The target was a STAS/SEC14 domain-containing protein from Alteromonadaceae.

Target sequence: MKIFSNPNAKLKSKYGQYQIAVLGSIVGVSAEGMADAAAIERYARDMMDVINSFDGDRWAFLGFLHGSALLTKAGEAELQRSIEWRAKHGMKLGALVIGDTTVQPIVRAQFQRIYDKAGLELGIFTNEEDAIEWLNEKGFES

Starting minibinder sequence: GDDDEDDEDESELYEKLYNGFQEVAPLLAKLLKLGVDIDIDEVMFDTPKEAKKAAKNLAKRVKAAQ

Modelled complex:
Amino acid sequence: MKIFSNPNAKLKSKYGQYQIAVLGSIVGVSAEGMADAAAIERYARDMMDVINSFDGDRWAFLGFLHGSALLTKAGEAELQRSIEWRAKHGMKLGALVIGDTTVQPIVRAQFQRIYDKAGLELGIFTNEEDAIEWLNEKGFES
Amino acid sequence: GDDDEDDEDESELYEKLYNGFQEVAPLLAKLLKLGVDIDIDEVMFDTPKEAKKAAKNLAKRVKAAQ
Repeated sequence: MKIFSNPNAKLKSKYGQYQIAVLGSIVGVSAEGMADAAAIERYARDMMDVINSFDGDRWAFLGFLHGSALLTKAGEAELQRSIEWRAKHGMKLGALVIGDTTVQPIVRAQFQRIYDKAGLELGIFTNEEDAIEWLNEKGFES
Repeated sequence: GDDDEDDEDESELYEKLYNGFQEVAPLLAKLLKLGVDIDIDEVMFDTPKEAKKAAKNLAKRVKAAQ
């Protein structure tokens, strides 16, 4: 988590927080809790700014999901649209670090169907080191 | 107007949704351990009322499967 010592963007609210950091060709995001509508809109703008800075070059997503990581129906639909947009703007695959959660099989299935529909490969891990090693093997560096 | 202020009720909505996930998640985990086949679309929600219904439905399914 020290990779977010100098984040490109962050927001802390009453019920949640996120941080975005660029690590070479990797866009890292740490997210916790929930986001209201304003936070979701702010996150979308922050992500767009980061993605635009690649100027169409390839990049990979590295997400750190804290808590249950379950999504509402609206949340899944919004993430689906975002991931599809990112795929058109240089995102080639994603790695998710999901903590030890009792619902991990459900979360895995939910995120996998999002990435499948977007035509992107998804790797799911329980620790940062394995996720970064996998991204390096795929040709993306921090 | 001076009556157009942000409503703290939005914070309460998101807290209730968070609590909904905290209630639904362990019930889902228990059904998965019991080998019950779960369609995630049947248990997803967007409002606190839907979360309560999902939790009640899952609790009934846990009881039936035990």

All structures and effects on binding described here were computed predictions, not measurements.

## Step 1: E12K

E12K left predicted binding essentially unchanged. In the binder's first helix, E12 had only grazed target Y15, and the lysine found no steady partner. The position seemed too peripheral for a charge reversal to matter, and the starting design remained the baseline.

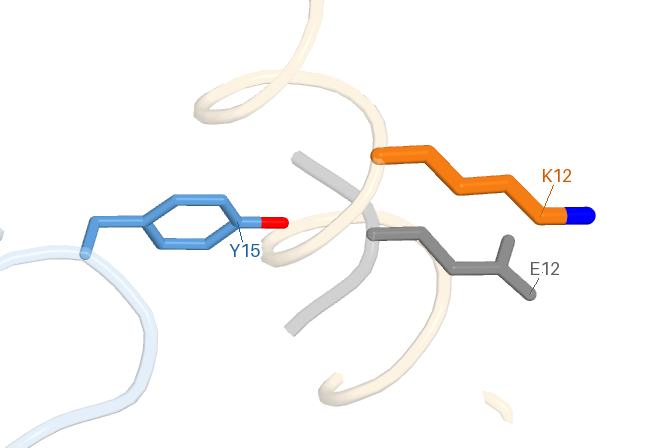
E12K is shown near target Y15, with the old side chain gray, the new one orange and the target blue. The close-ups each come from a single predicted structure, whose polar contacts are dashed; the discussion ignores those that don't recur across predictions.

## Step 2: D46F

With D46F, predicted binding was much weaker. The binder's loop residue D46 had hydrogen-bonded to the backbone of target K73 and A74 and rested against K73. The variant could not be placed reliably on the target, plausibly because a bulky phenyl ring cannot take over a carboxylate's hydrogen bonds. The aspartate stayed.

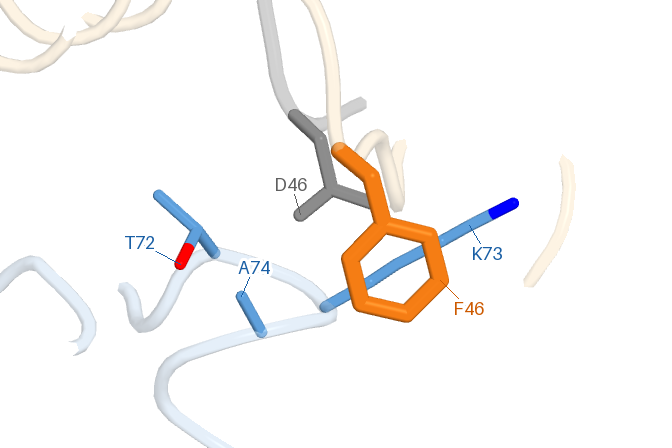
D46F is shown with target T72, K73 and A74.

## Step 3: Y14R/L28I

Y14R/L28I brought a predicted gain and became the baseline. Binder Y14 had lain against target Y15, M34 and D36 and hydrogen-bonded to the A37 backbone. Arginine touched target Y15 and A38 and formed a salt bridge with D36. Further along the helix, I28 settled against target V103, which leucine had only brushed. Binder E15 and Y18 also engaged target K14. Charge pairing and closer hydrophobic contact were both plausible contributors, but neither replacement was tested alone.

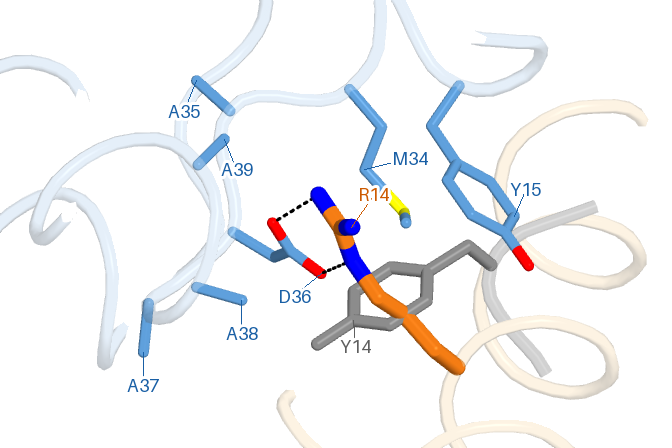
Y14R is shown with target Y15, M34, D36 and their neighbors.

## Step 4: F21Y

Predicted binding improved with F21Y, which was carried forward. The binder's phenylalanine had contacted target G33, M34, S68 and L70, whereas tyrosine lay on M34, L70 and T72. A ring with a polar tip may have suited this mixture of hydrophobic and polar groups. However, the hydroxyl showed no hydrogen bond to the target, and binder E15 and Y18 lost theirs, so the contacts did not fully explain the gain.

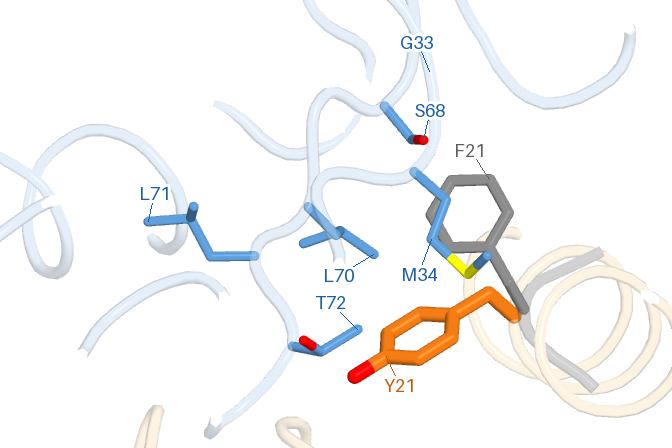
F21Y is shown among target residues including M34, L70 and T72.

## Step 5: R14K/A29M/I40Q

R14K/A29M/I40Q caused a large predicted loss and was discarded. In the baseline, binder R14 had paired with target D36, A29 had sat close to T102 and V103, and the loop residue I40 had nestled against I106, A109, Q110 and R113. No dependable complex emerged for the variant. A polar amide may have fitted poorly against that partly hydrophobic target helix, though the other replacements could also have been responsible.

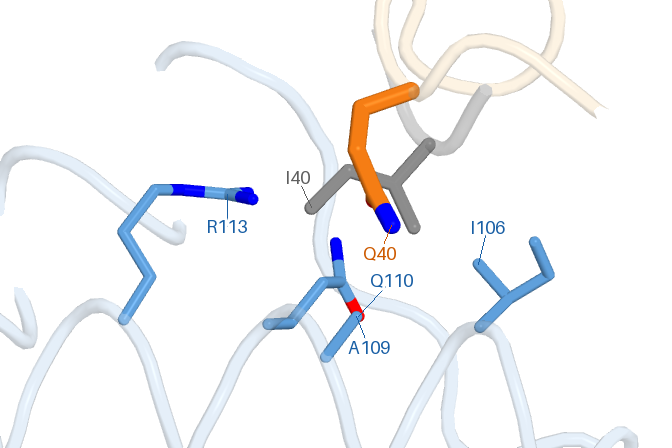
I40Q is shown with target I106, A109, Q110 and R113.

## Step 6: Y21R/M44L/D46N

Y21R/M44L/D46N sharply reduced predicted binding, leaving the binder's placement uncertain. Arginine put a charge where the binder's ring had covered target M34 and L70. Leucine replaced a flexible methionine lying along target K73, E76 and Q110, and asparagine removed the charge from the group that had bonded to the K73 and A74 backbone. Any of these could have been costly, and none was kept.

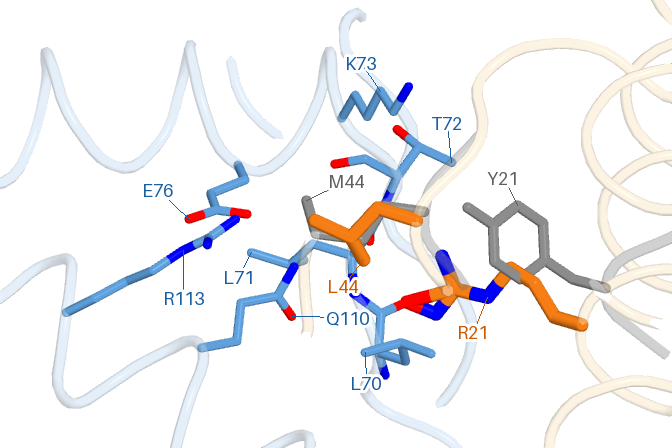
Y21R and M44L are shown with target residues including L70, T72, K73 and E76.

## Step 7: R14Y/L17I/I38H

Predicted binding fell steeply with R14Y/L17I/I38H, and the baseline stood. The replacements removed the arginine paired with target D36, altered the branching of the side chain on M34, and put a polar ring where isoleucine had met I106. The resulting model was too uncertain to show new contacts. Because the starting design had accommodated Y14, the tyrosine alone seemed an incomplete explanation.

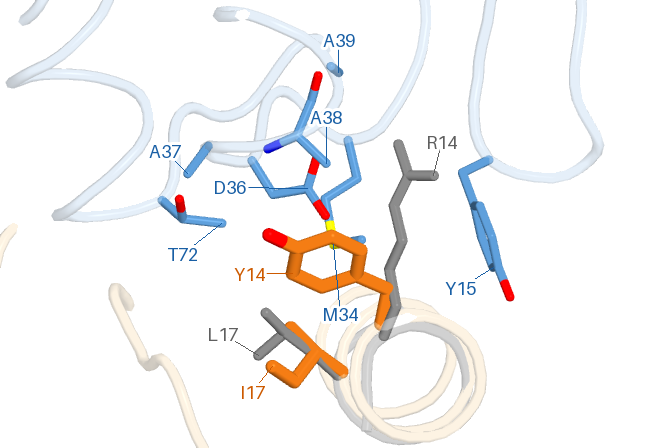
R14Y and L17I are overlaid on the earlier design's pose, near target Y15, M34 and D36.

## Step 8: S11V/F45S

S11V/F45S was dropped after a large predicted loss. Binder position 11 only skimmed target Y15, as either serine or valine. In the binder's loop, F45 had made a backbone-to-backbone hydrogen bond with target K73, while serine barely reached T72 and K73. The phenyl ring may have helped to hold the loop in shape, although the replacements were not separated. New contacts from binder A29 to target T102 and from D46 to T72 did not compensate.

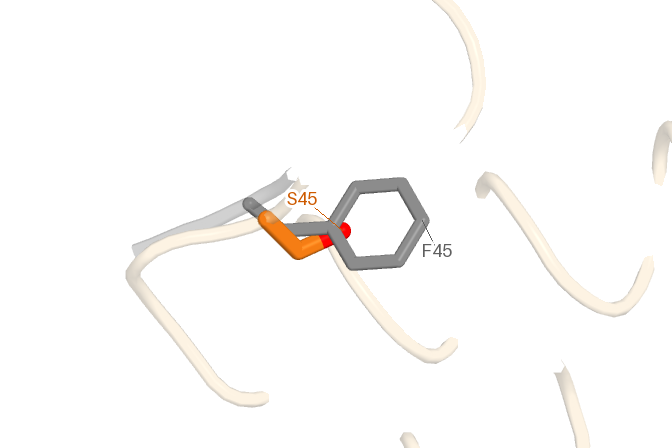
F45S is shown with no target residue close enough to be drawn.

## Step 9: A29Y

A29Y weakened predicted binding and was not retained. The alanine in the binder's helix had been in faint contact with target T102 and V103, and the much larger tyrosine merely grazed T102. The extra bulk bought no useful packing, but the contacts gave no clear cause for the loss.

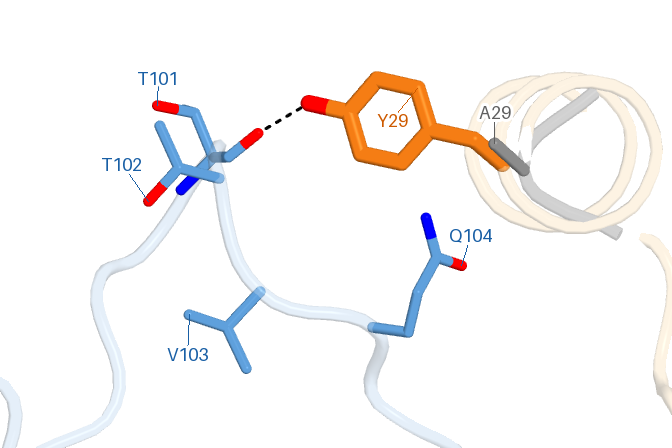
A29Y is shown beside target residues T101 to Q104.

## Step 10: R14L/E15I/I28F

For R14L/E15I/I28F, predicted binding was reduced, so the baseline was kept. The hydrophobic replacements at binder positions 14 and 15 removed the salt bridges to target D36 and K14: L14 touched M34 instead, and I15 had no stable contact. F28 moved from target V103 to P105, I106 and A109. The whole binder shifted, with its Y18 leaving target Y15 and M34. The new packing apparently did not make up for the lost arrangement.

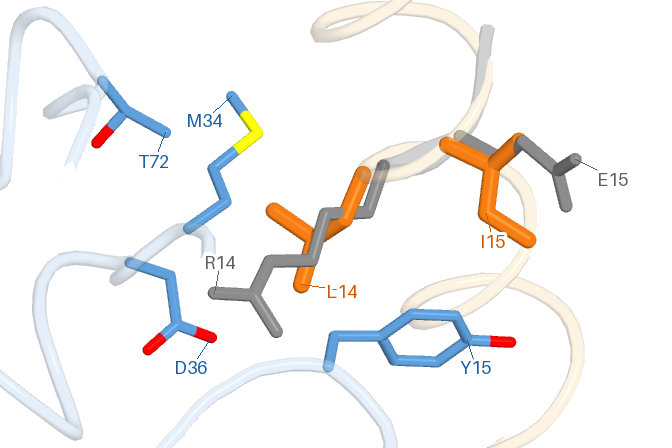
R14L and E15I are shown near target Y15, M34 and D36, with the old binder laid onto the new pose.

## Step 11: E10D/Y18F/A25V

Predicted binding was stronger with E10D/Y18F/A25V, which became the baseline. Neither acid at binder position 10 contacted the target steadily. F18 kept the tyrosine's packing on target Y15 and M34, suggesting that the hydroxyl was dispensable. V25 rested on target S68, which alanine had scarcely reached, while binder Y21 lost contact with M34. Valine may have filled a small gap, but the gain belonged to the three replacements together.

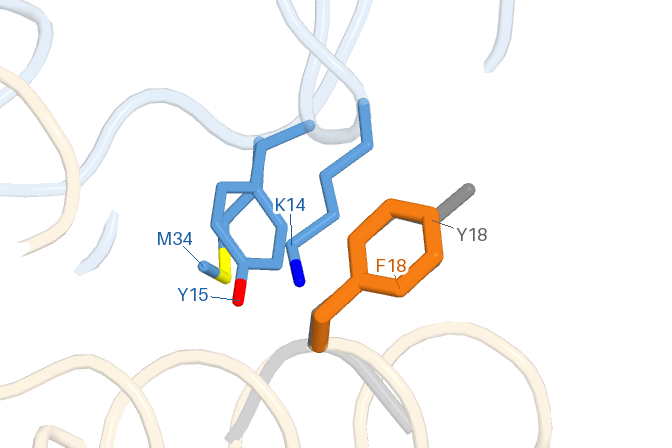
Y18F is shown with target K14, Y15 and M34.

## Step 12: A29K/M44L

A29K/M44L gave a predicted loss and was set aside. Binder K29 reached target T102, and Y21 regained M34. In the binder's loop, however, leucine touched only target K73, where methionine had spanned K73 and E76. The shorter reach might have mattered, but this step could not distinguish it from the effect of the lysine.

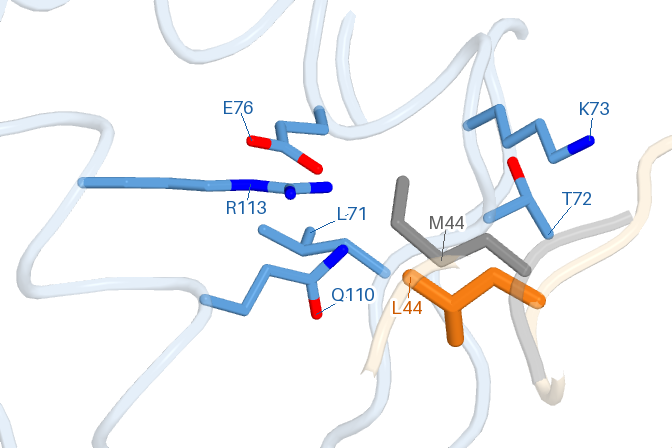
M44L is shown with target residues including K73 and E76.

## Step 13: E15S/F18G

E15S/F18G made predicted binding far weaker, and neither replacement was kept. Binder E15 had paired with target K14 and contacted Y15, while F18 had covered Y15 and M34. Serine and glycine made no steady contacts. Binder R14 also lost target Y15 and D36, and L17 lost M34, so this part of the helix seemed to depend on mutually supporting side chains. Glycine may also have destabilized the helix. A new salt bridge from binder E50 to target K73 did not offset the loss.

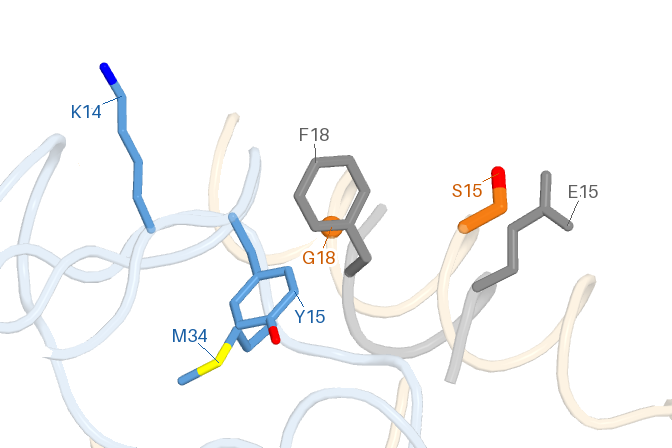
F18G and E15S are shown with target K14, Y15 and M34.

## Step 14: R14K/D41N/V43S

A large predicted loss followed R14K/D41N/V43S, which yielded no trustworthy binding arrangement and was abandoned. Lysine kept the charge facing target D36 but lacked arginine's broad hydrogen-bonding head. In the binder's loop, asparagine removed the charge that had paired with target R113, and serine replaced a valine at the fringe of I106. Disturbing both salt bridges was a plausible cause. R14K had also featured in the large loss of step 5, but was never tested alone.

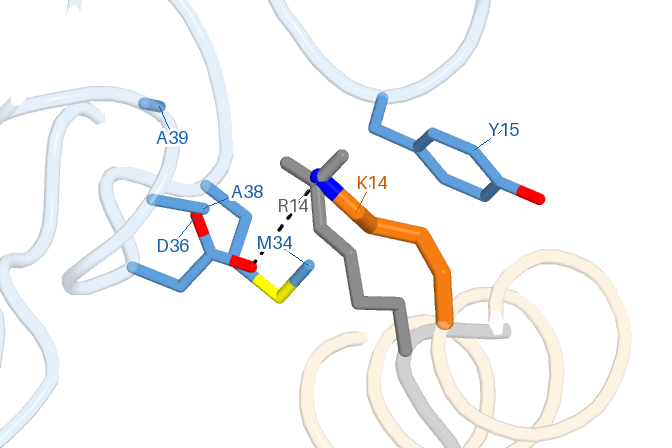
R14K is shown with target residues including Y15, M34 and D36.

## Step 15: A29K

On its own, A29K reduced predicted binding, and alanine was retained. The lysine lay against target T102 and V103, which alanine had hardly touched. Binder Y21 left target T72 for G33 and M34, hydrogen-bonding to the G33 backbone. Together with A29Y, this suggested that large side chains fitted poorly here even when they added contacts. It also meant that the loss in step 12 need not have come from M44L.

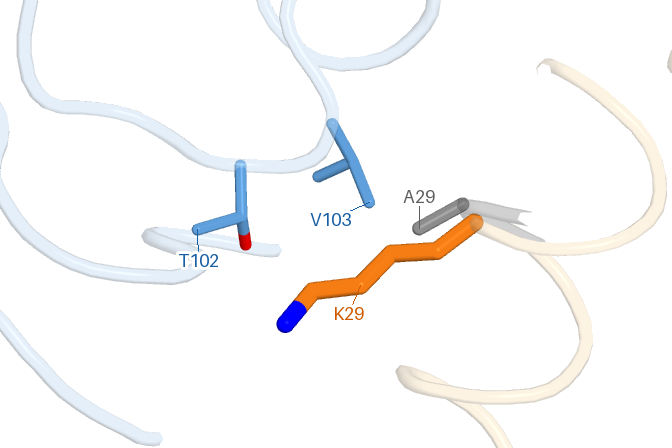
A29K is shown with target T102 and V103.

## Step 16: F18N

Predicted binding was weaker with F18N, so F18 stayed. The binder's asparagine still touched target Y15 and M34, but a small polar amide probably covered their hydrophobic surfaces less well than a ring. That reading agreed with both tyrosine and phenylalanine serving here, and with the larger loss in the variant containing glycine.

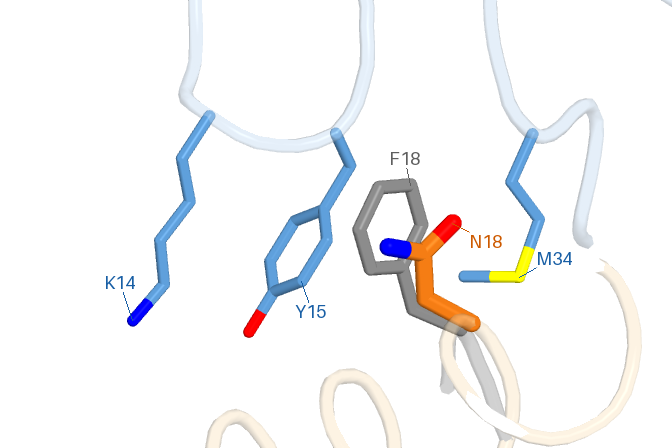
F18N is shown with target K14, Y15 and M34.

## Step 17: S11E

S11E made no appreciable difference to predicted binding, and the baseline held. Binder S11 had formed a backbone hydrogen bond with target Y15. Glutamate hydrogen-bonded to Y15, packed against it and added a salt bridge to target K14. These contacts may have been worth little because they were exposed to water and binder E15 already paired with that lysine.

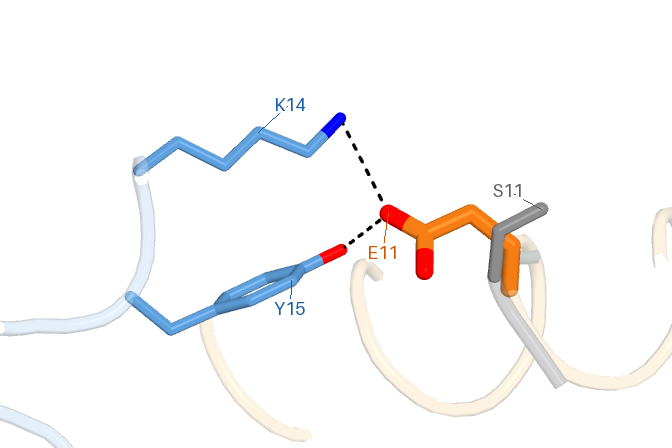
S11E is shown with target K14 and Y15.

## Step 18: I28F/F45Y

With I28F/F45Y, predicted binding dropped substantially, and the pair was not adopted. Binder F28 reached target I106 as well as V103, and Y45 leaned on T72, which phenylalanine had only brushed. Meanwhile, binder Y21 slid from target L70 and T72 to G33 and M34. As in step 10, a ring at position 28 coincided with displaced contacts along the helix, hinting at crowding, though F45Y could have contributed.

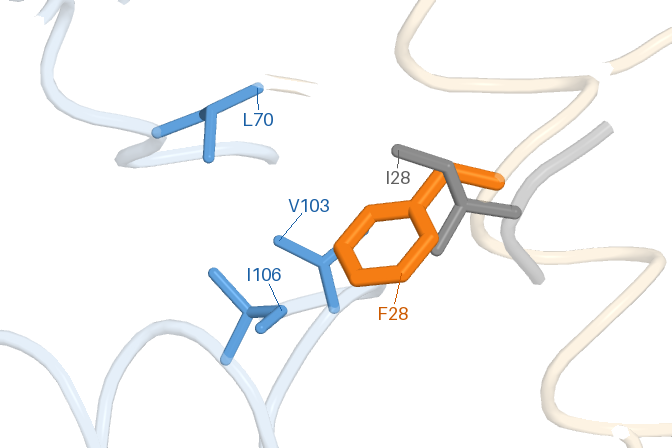
I28F is shown with target L70, V103 and I106.

## Step 19: I38V

Predicted binding held level with I38V. Both side chains in the binder's loop packed against target I106, so a slightly smaller branched hydrophobic residue appeared sufficient. With no gain, the baseline kept isoleucine.

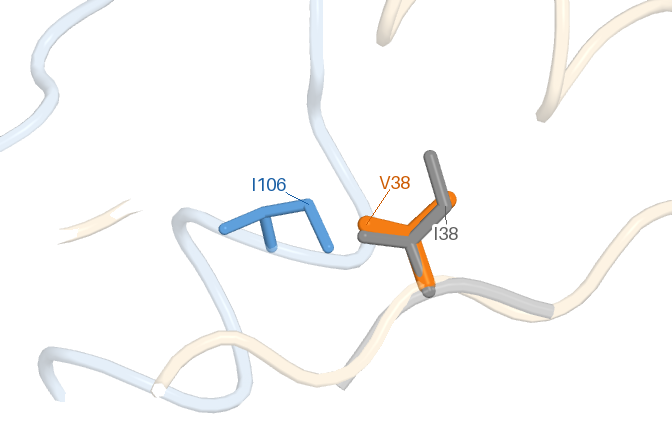
I38V is shown with target I106.

## The final design and the target's preferences

The best design was the baseline from step 11, carrying E10D/Y14R/Y18F/F21Y/A25V/L28I. Its interface was modelled confidently, and its predicted binding was much stronger than that of the starting design.

Final sequence: GDDDEDDEDDSELREKLFNGYQEVVPLIAKLLKLGVDIDIDEVMFDTPKEAKKAAKNLAKRVKAAQ

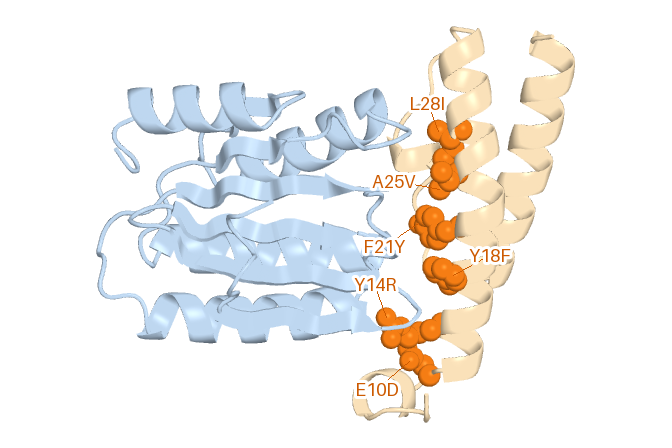
The final complex is shown with the target pale blue, the binder pale orange and side chains that differ from the start as orange spheres.

Along the binder's helix, the predictions favored R14 opposite target D36 and E15 opposite target K14, next to L17 on target M34 and an aromatic residue at 18 on Y15 and M34. They favored tyrosine at binder position 21 against target L70 and T72, followed by aliphatic side chains: V25 on S68, I28 on V103, and L32 on V103 and P105. Binder position 29 did best as alanine.

In the binder's loop, the favored arrangement placed isoleucine or valine at 38 and isoleucine at 40 against the target helix bearing I106, with D41 paired to target R113. It retained M44 along target K73 and E76, F45 beside it, and D46 hydrogen-bonded to target T72 and the backbone of K73 and A74.

The clearest things to avoid, according to single replacements, were large side chains at binder position 29, a small polar residue at 18 and a phenyl ring at 46. Combined replacements also argued, less directly, against a ring at 28, disrupted salt bridges and polar residues at 38 or 40. Changing the charge at the peripheral positions 11 and 12 offered no predicted benefit.